Shaping a two-helix minibinder against a bacterial PF12958 family protein

Target sequence: MKELEKAIDQLKKENDRIEKAQNRAKLLNQKINKLKRNAETKRKVQKGGVFEAFEREITGRQEDTNNDLIYAFLDYVLSDNRNREKLKELTEIHLKEKEISLEENSNLGEENANDDFEELTEEE

Starting binder, 64 residues: MSLRERRLRALKELKENFDESADRFIEKMEKSGLVSEREIEDLRAAKAAYLSFIQFMIEELENS

Predicted starting complex, target first:
């Protein structure tokens, strides 16, 4: 199960990168909104109260939604049998590599990667 | 086939299947009307990030 755990850990690191990308997109959106104010958004100034209410809702949802929605997304995608079978296959490959490495290290008299490998039957 | 070749094939298939499953989820959320456009953008960014991670693993194997 270690290859799956490593893949999940890497996905968690990618979640952090997504959050940072979202912050950059927020800054770009602010620049775009400024340009709209200068060119076309003067027509929208008369709707300024609606724009402020909309912005407030987006900010609140950003605080509430990211983790739960991303979790639901991952749960849905990883529940697909095709994806589960490929992850299982990748885990089996990882365990075979560890078995070969342990065999080579026994011949050389050394144990190596410490971690974390798990019992083979936990992979389901 | 070698373990490297098997891993590479499995990653490429995972990428394709992940892409399809991710699109299905996002389409469901769009159709539901319960998810804002910003939230849909967040889902698309998440999809892209996970596909990028799988592609990175593929490229690492191909370059080794």

The site is a largely helical surface with a hydrophobic middle, including the target's Leu69, Phe73, Val77, Leu87 and Leu90, edged by its charged Asp80, Arg82, Lys86 and Glu97. The binder's first helix makes most of the starting contacts, and its second adds Glu39, Leu43 and Tyr50. All structures and effects on binding here come from prediction, not measurement.

Each design edits the reference, meaning the best binder so far, and is compared with it. Residues are the binder's unless assigned to the target.

The first design is Glu13→Arg/Ala46→Ser/Ala49→Phe/Tyr50→Leu, and the modelled interface deteriorates. The binder cannot be placed reliably. Glu13 had formed a salt bridge with target Lys86, which arginine might repel, and Tyr50 had rested on target Phe73 and Leu74, but no single edit can be blamed.

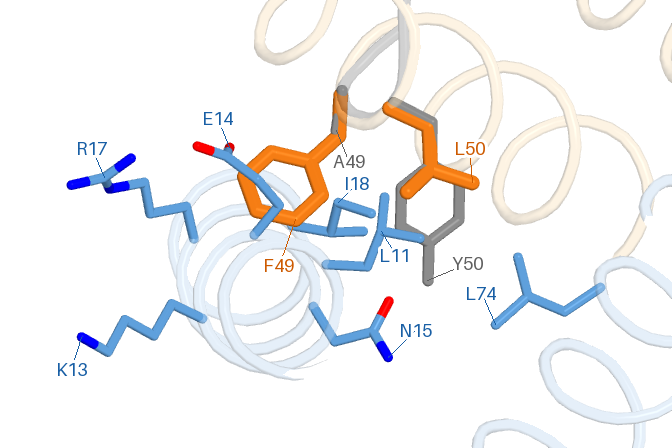
Tyr50→Leu and Ala49→Phe, overlaid on the earlier pose with target Leu11, Glu14, Ile18 and Leu74, with old side chains gray, new ones orange and the target blue. Throughout, dashed lines are the polar contacts of just the one model drawn; the text follows the consensus of the predictions, so the two can differ.

With Leu3→Tyr/Arg7→Ala/Ala10→Val/Ala45→Phe, the modelled interface also deteriorates, and the pose is uncertain. Alanine cannot keep Arg7's salt bridge to target Glu97 and offers less to target Leu90 and Ile93, which may be the main cost.

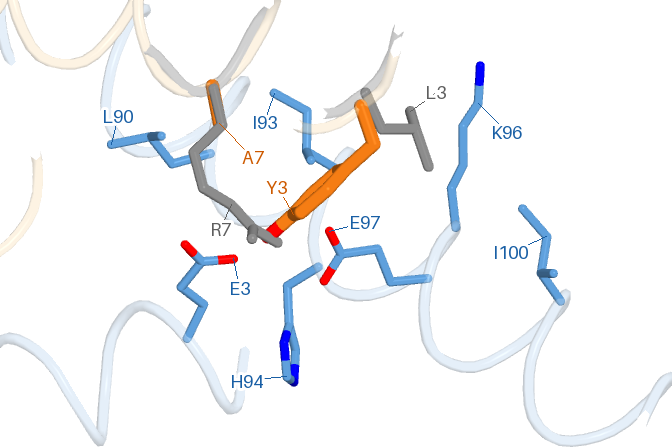
Leu3→Tyr and Arg7→Ala, overlaid on the earlier pose near target Ile93, Lys96 and Glu97.

Arg6→Glu/Arg7→Glu/Ala22→Val/Arg24→Phe makes the modelled interface deteriorate sharply, leaving no dependable pose. Glu6 might relieve repulsion from target Lys96, but the edits at 7 and 24 remove the positive charges paired with target Glu97 and Asp80.

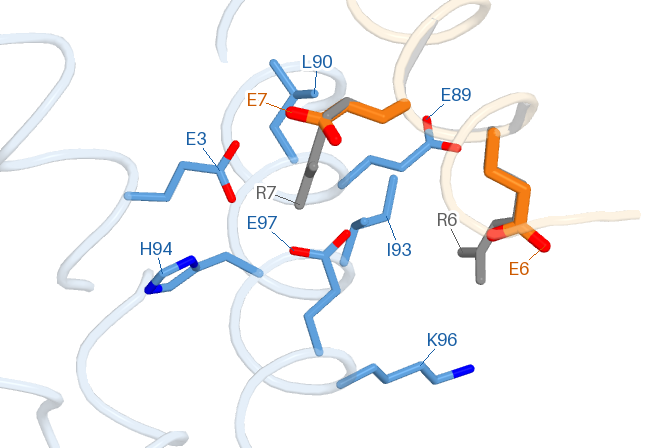
Arg7→Glu and Arg6→Glu, overlaid on the earlier pose near target Ile93, Lys96 and Glu97.

Next comes Leu14→Phe/Met57→Gln, and the modelled interface improves, making this the reference. Phe14 meets target Asn83, Lys86 and Leu87 as leucine did, perhaps filling the space better, while position 57 has no stable contact before or after. The pose shifts: Tyr50 gains target Phe54 and Ile58, and Phe18 leaves target Phe73.

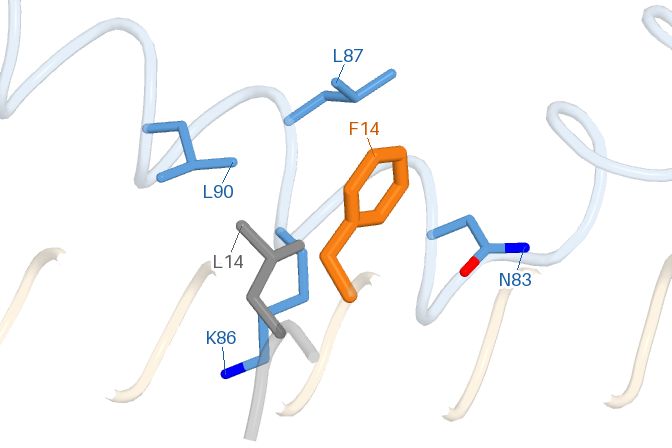
Leu14→Phe among target Asn83, Lys86, Leu87 and Leu90.

Under Ala22→His/Arg24→Tyr, the modelled interface deteriorates greatly, and the placement becomes unreliable. Ala22 had sat against target Phe73, where histidine may be too bulky. Tyrosine also removes the charge from a position that lay on target Tyr76.

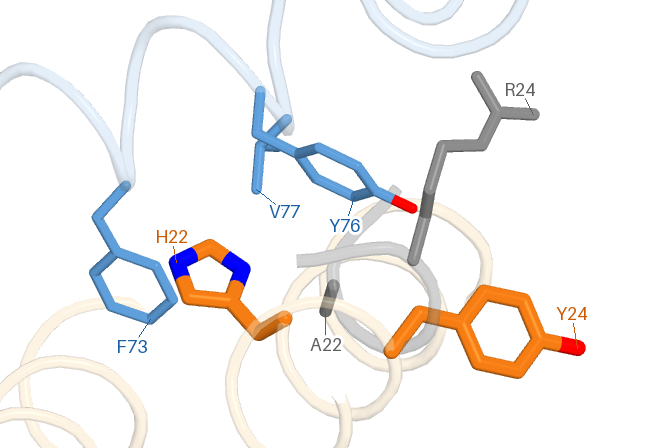
Ala22→His and Arg24→Tyr beside target Phe73, Tyr76 and Val77.

With Arg7→Lys alone, the modelled interface improves. Lysine keeps the contact with target Ile93 and the salt bridge to target Glu97, and now also lies against that glutamate, suggesting that the slimmer cation fits better. Although Tyr50 loses target Ile58, this becomes the reference.

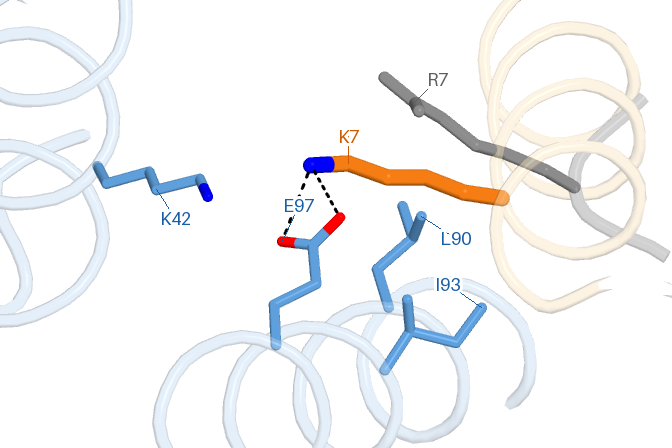
Arg7→Lys with target Leu90, Ile93 and Glu97.

Arg9→Met/Phe56→Arg leaves the modelled interface essentially unchanged, so neither edit is kept. Position 9 stays clear of the target. Arg56 adds a salt bridge to target Glu57 and Tyr50 regains target Ile58, to no evident benefit.

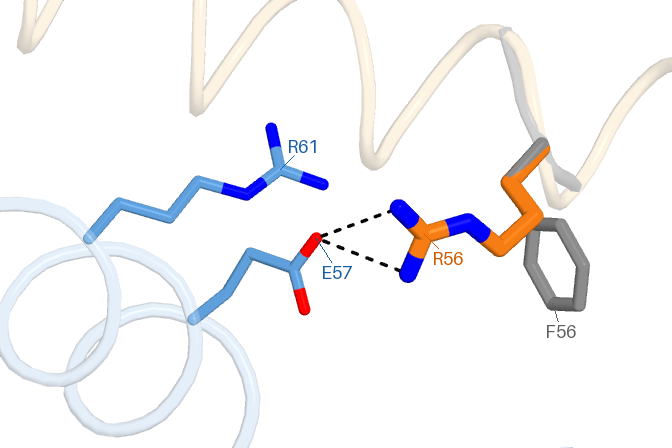
Phe56→Arg near target Glu57 and Arg61, with the old binder overlaid on the new pose.

The next design carries Ala10→Val/Glu16→Arg/Glu39→Asp/Tyr50→Ser. The modelled interface improves, and all four edits go forward. Val10 adds target Lys86 to alanine's contacts with target Glu89 and Leu90, a plausible source of the gain. The rest does not explain it: Arg16 has no lasting partner, Asp39 loses a hydrogen bond to target Asn66, Ser50 only grazes the target where tyrosine had packed, and Phe14 leaves target Leu90.

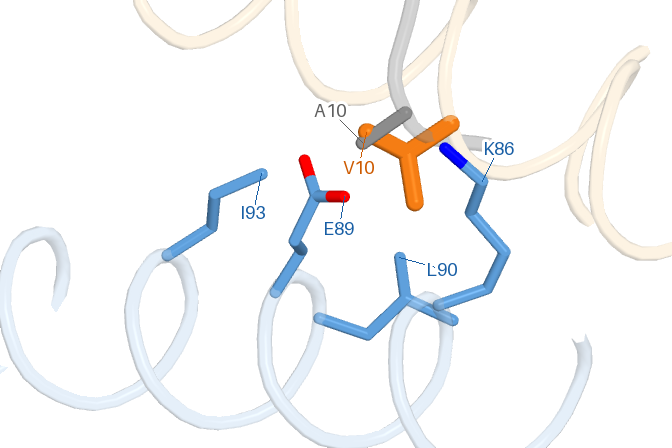
Ala10→Val beside target Lys86, Glu89, Leu90 and Ile93.

When Phe56→Arg is made alone, the modelled interface holds level and the reference stands. The salt bridge to target Glu57 forms again, and Ala46 reaches target Ile58. An exposed charge pair may gain little over contact with water.

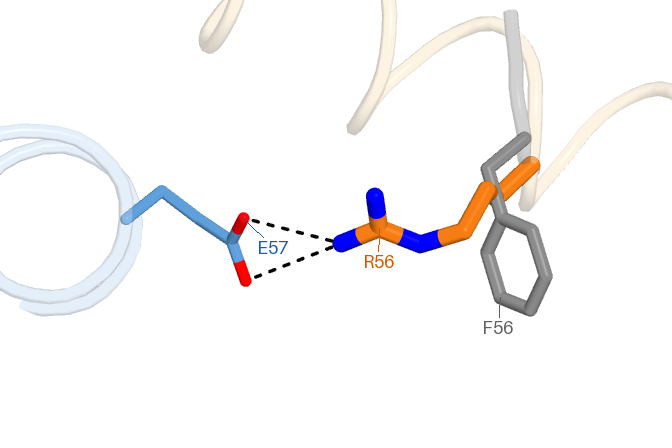
Phe56→Arg with target Glu57.

Phe18→Trp/Leu43→Glu/Ala49→Val causes the modelled interface to deteriorate severely, with no trustworthy pose. Phe18 had nestled among target Phe73, Val77 and Leu78, which tryptophan may crowd. Glu43 puts a charge where leucine covered target Leu69 and Phe73, and Val49 adds bulk where alanine met target Arg61.

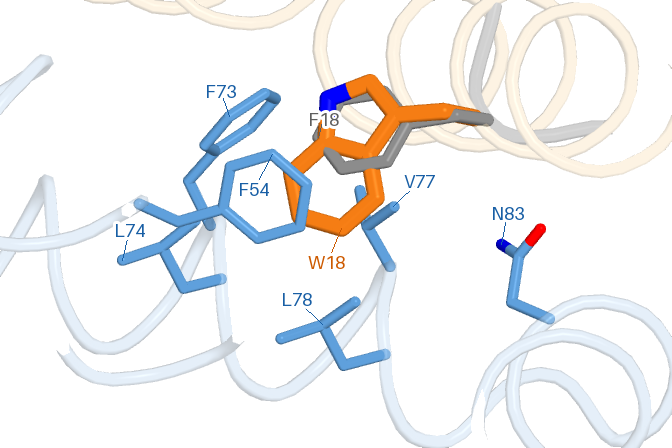
Phe18→Trp, overlaid on the earlier pose among target Phe54, Phe73, Val77 and Leu78.

After Leu3→Glu/Phe18→Ile/Leu43→Met/Ala45→Thr, the modelled interface again deteriorates severely and the pose is unresolved. Leu3 had touched target Ile93, Lys96 and Glu97, so glutamate brings like charges together. Neither a larger nor a smaller residue at 18 has helped, perhaps because phenylalanine's shape matters, though Leu43 changed both times.

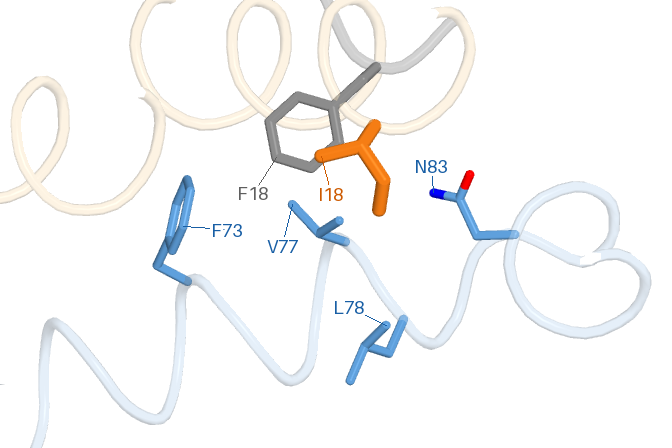
Phe18→Ile with target Phe73, Val77, Leu78 and Asn83.

Arg9→Met/Phe56→Arg, now on the current reference, leaves the modelled interface about the same and is set aside. Met9 finds no partner, and Arg56 once more pairs with target Glu57.

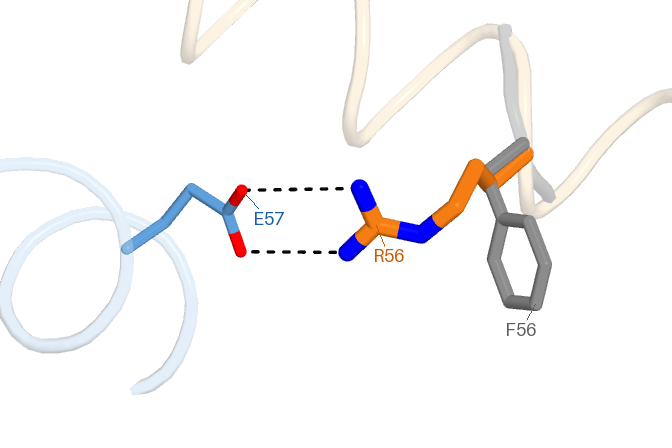
Phe56→Arg next to target Glu57.

With Glu13→Leu/Phe25→Ile/Asp39→Met/Ser50→Val, the modelled interface deteriorates. Leu13 still touches target Lys86 but cannot form the salt bridge, and Ile25 trades target Ala72 for target Val77. Met39 stays on target Leu69, while Val50 merely brushes target Leu74. Arg24 also loses target Asp80, so two missing charge pairs may account for the decline.

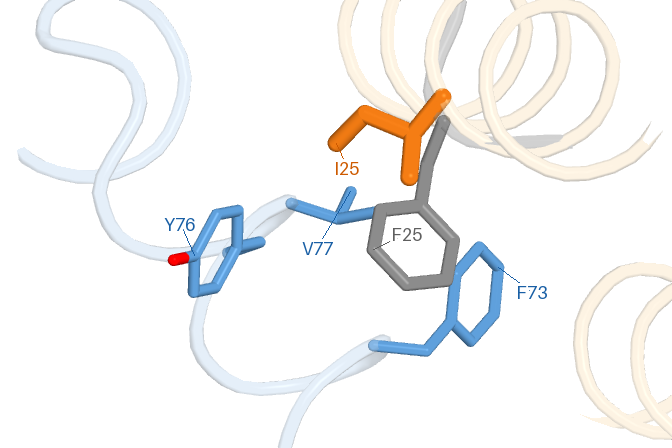
Phe25→Ile near target Phe73, Tyr76 and Val77, with the old binder overlaid on the new pose.

For Lys28→Met/Asp39→Glu/Glu60→Ala, the modelled interface improves, and the design takes over as the reference. Methionine settles on target Tyr76, which lysine scarcely reached, and the longer Glu39 restores the hydrogen bond to target Asn66. Either could help, while position 60 stays off the target. Ala46 and Ala49 also gain target Ile58 and Phe53 gains target Leu120, although Phe14 loses target Leu78.

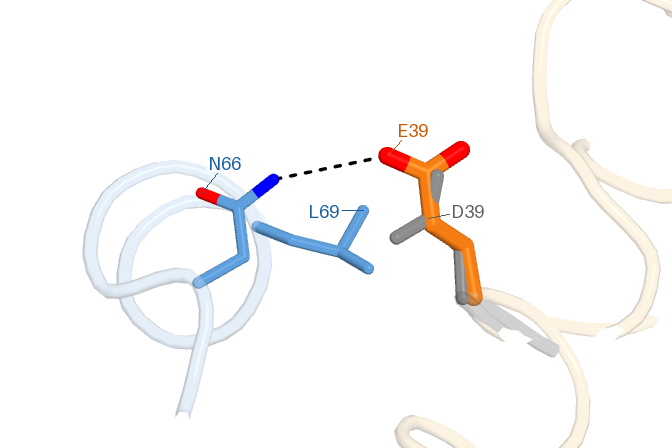
Asp39→Glu with target Asn66 and Leu69.

The single edit Gln57→Leu makes the modelled interface deteriorate. Gln57 has by now come to rest on target Leu120. Leucine hardly reaches it, and Phe53 loses it too, while Phe14 regains target Leu78. Reach and shape seem to count for more here than hydrophobicity.

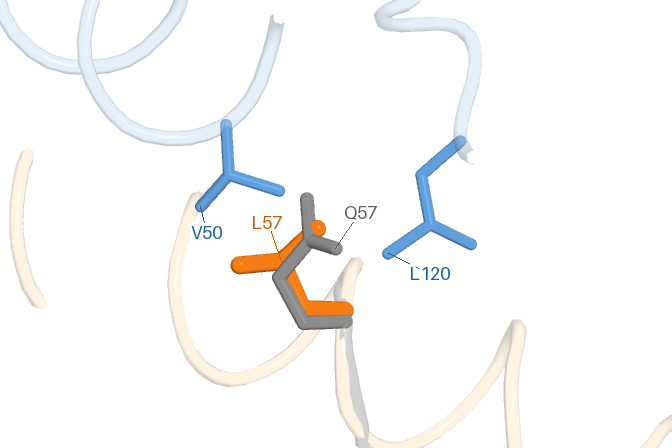
Gln57→Leu near target Val50 and Leu120, with the old binder overlaid on the new pose.

Arg24→Lys/Phe25→Tyr/Ala46→Gln follows, and the modelled interface deteriorates. Lys24 fails to keep the salt bridge to target Asp80, so the swap that helped at 7 does not seem to transfer. Tyr25 loses target Ala72, and Gln46 exchanges target Ile58 for target Ile70. Ala49 and Ser50 lose their packing too, as though the larger residue at 46 displaced the second helix.

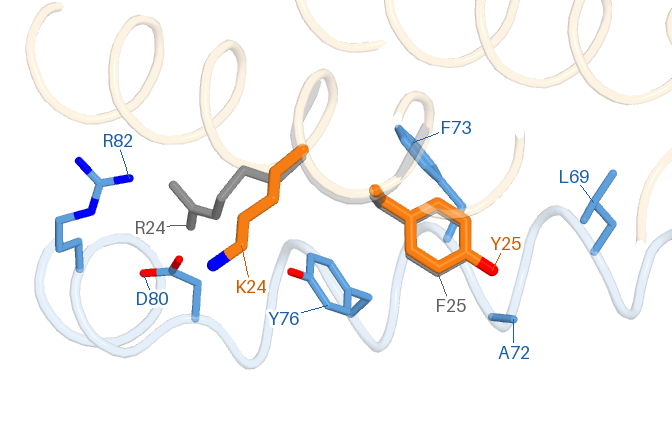
Phe25→Tyr and Arg24→Lys near target Ala72, Phe73, Tyr76 and Asp80.

With Asn17→Tyr/Ala22→Asn/Val35→Phe/Ala46→Ser, the modelled interface deteriorates heavily, and no pose is convincing. Asn17 had lain against target Arg82, while Val35 sits in the loop without a steady partner. Both alanines had touched target Phe73, where polar replacements may be poorly tolerated.

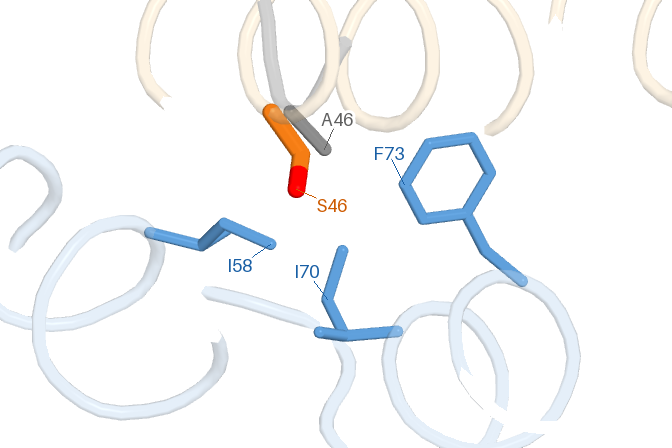
Ala46→Ser, overlaid on the earlier pose with target Ile58, Ile70 and Phe73.

Lys7→Arg/Val10→Ala/Ser50→Lys makes the modelled interface deteriorate steeply. The two reversions give up packing on target Glu97 and Lys86, and Lys50 meets target Leu74 instead of target Phe54. The pose shifts, taking Phe14 and Phe18 off target Phe54 as well. A long, charged side chain probably suits this hydrophobic patch badly, though the reversions may share the blame.

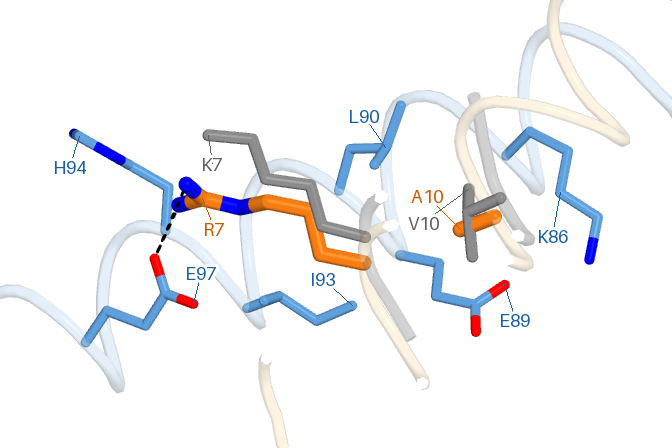
Lys7→Arg and Val10→Ala along target Lys86, Leu90, Ile93 and Glu97.

Under Lys12→Arg/Glu30→Ala/Ser36→Thr/Leu61→Thr, the modelled interface deteriorates. None of these positions steadily touches the target before or after, and Phe14 and Asp42 even gain target Leu78 and Thr65, respectively. The contacts do not explain this result.

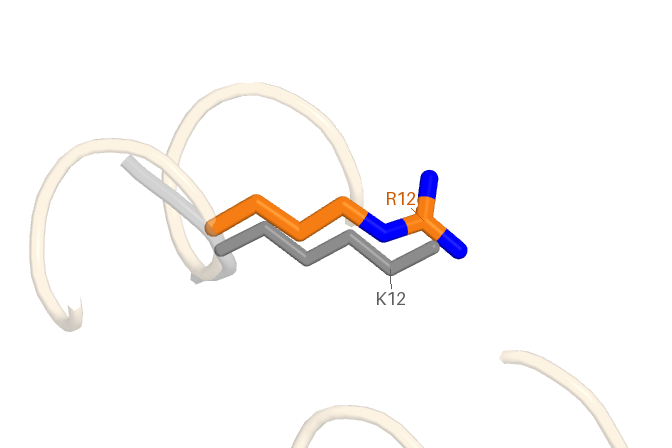
Lys12→Arg, with no target residue close enough to be drawn.

The best design overall is the reference reached with Lys28→Met/Asp39→Glu/Glu60→Ala. Its modelled interface is confidently placed and greatly improved over the start, from which it differs by Arg7→Lys/Ala10→Val/Leu14→Phe/Glu16→Arg/Lys28→Met/Tyr50→Ser/Met57→Gln/Glu60→Ala.

Final sequence: MSLRERKLRVLKEFKRNFDESADRFIEMMEKSGLVSEREIEDLRAAKAASLSFIQFQIEALENS

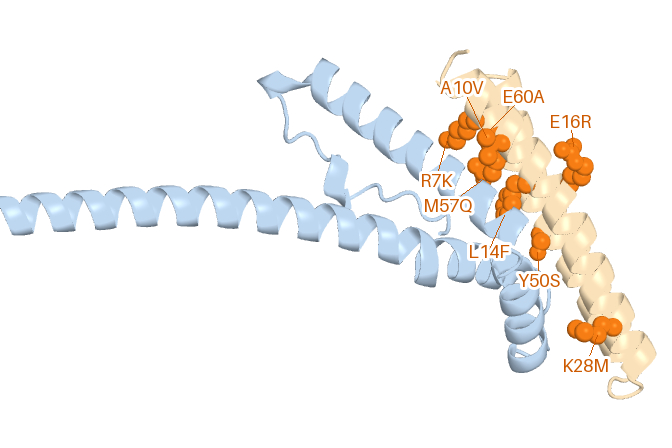
The whole final complex, with the target pale blue, the binder pale orange and side chains that differ from the start as orange spheres.

For this target, the predictions favor a hydrophobic core built around its Phe54 and Phe73, with phenylalanine at binder positions 14, 18, 25 and 53 and leucine at 43. They favor valine at 10 against target Leu90, methionine at 28 against target Tyr76, and small residues at 22, 46 and 50, where the helices come close to the target. Around the core, the preferred designs pair Lys7 with target Glu97, Glu13 with target Lys86, Arg24 with target Asp80 and Glu39 with target Asn66, and rest Gln57 on target Leu120.

The predictions argue against breaking those charge pairs, placing charges in the hydrophobic core, reshaping Phe18 or enlarging Ala22, and they show no benefit from an extra salt bridge at 56. Only the preferences at 7 and 57 and the indifference at 56 rest on single edits, and the others are inferred from contacts and from edits made together.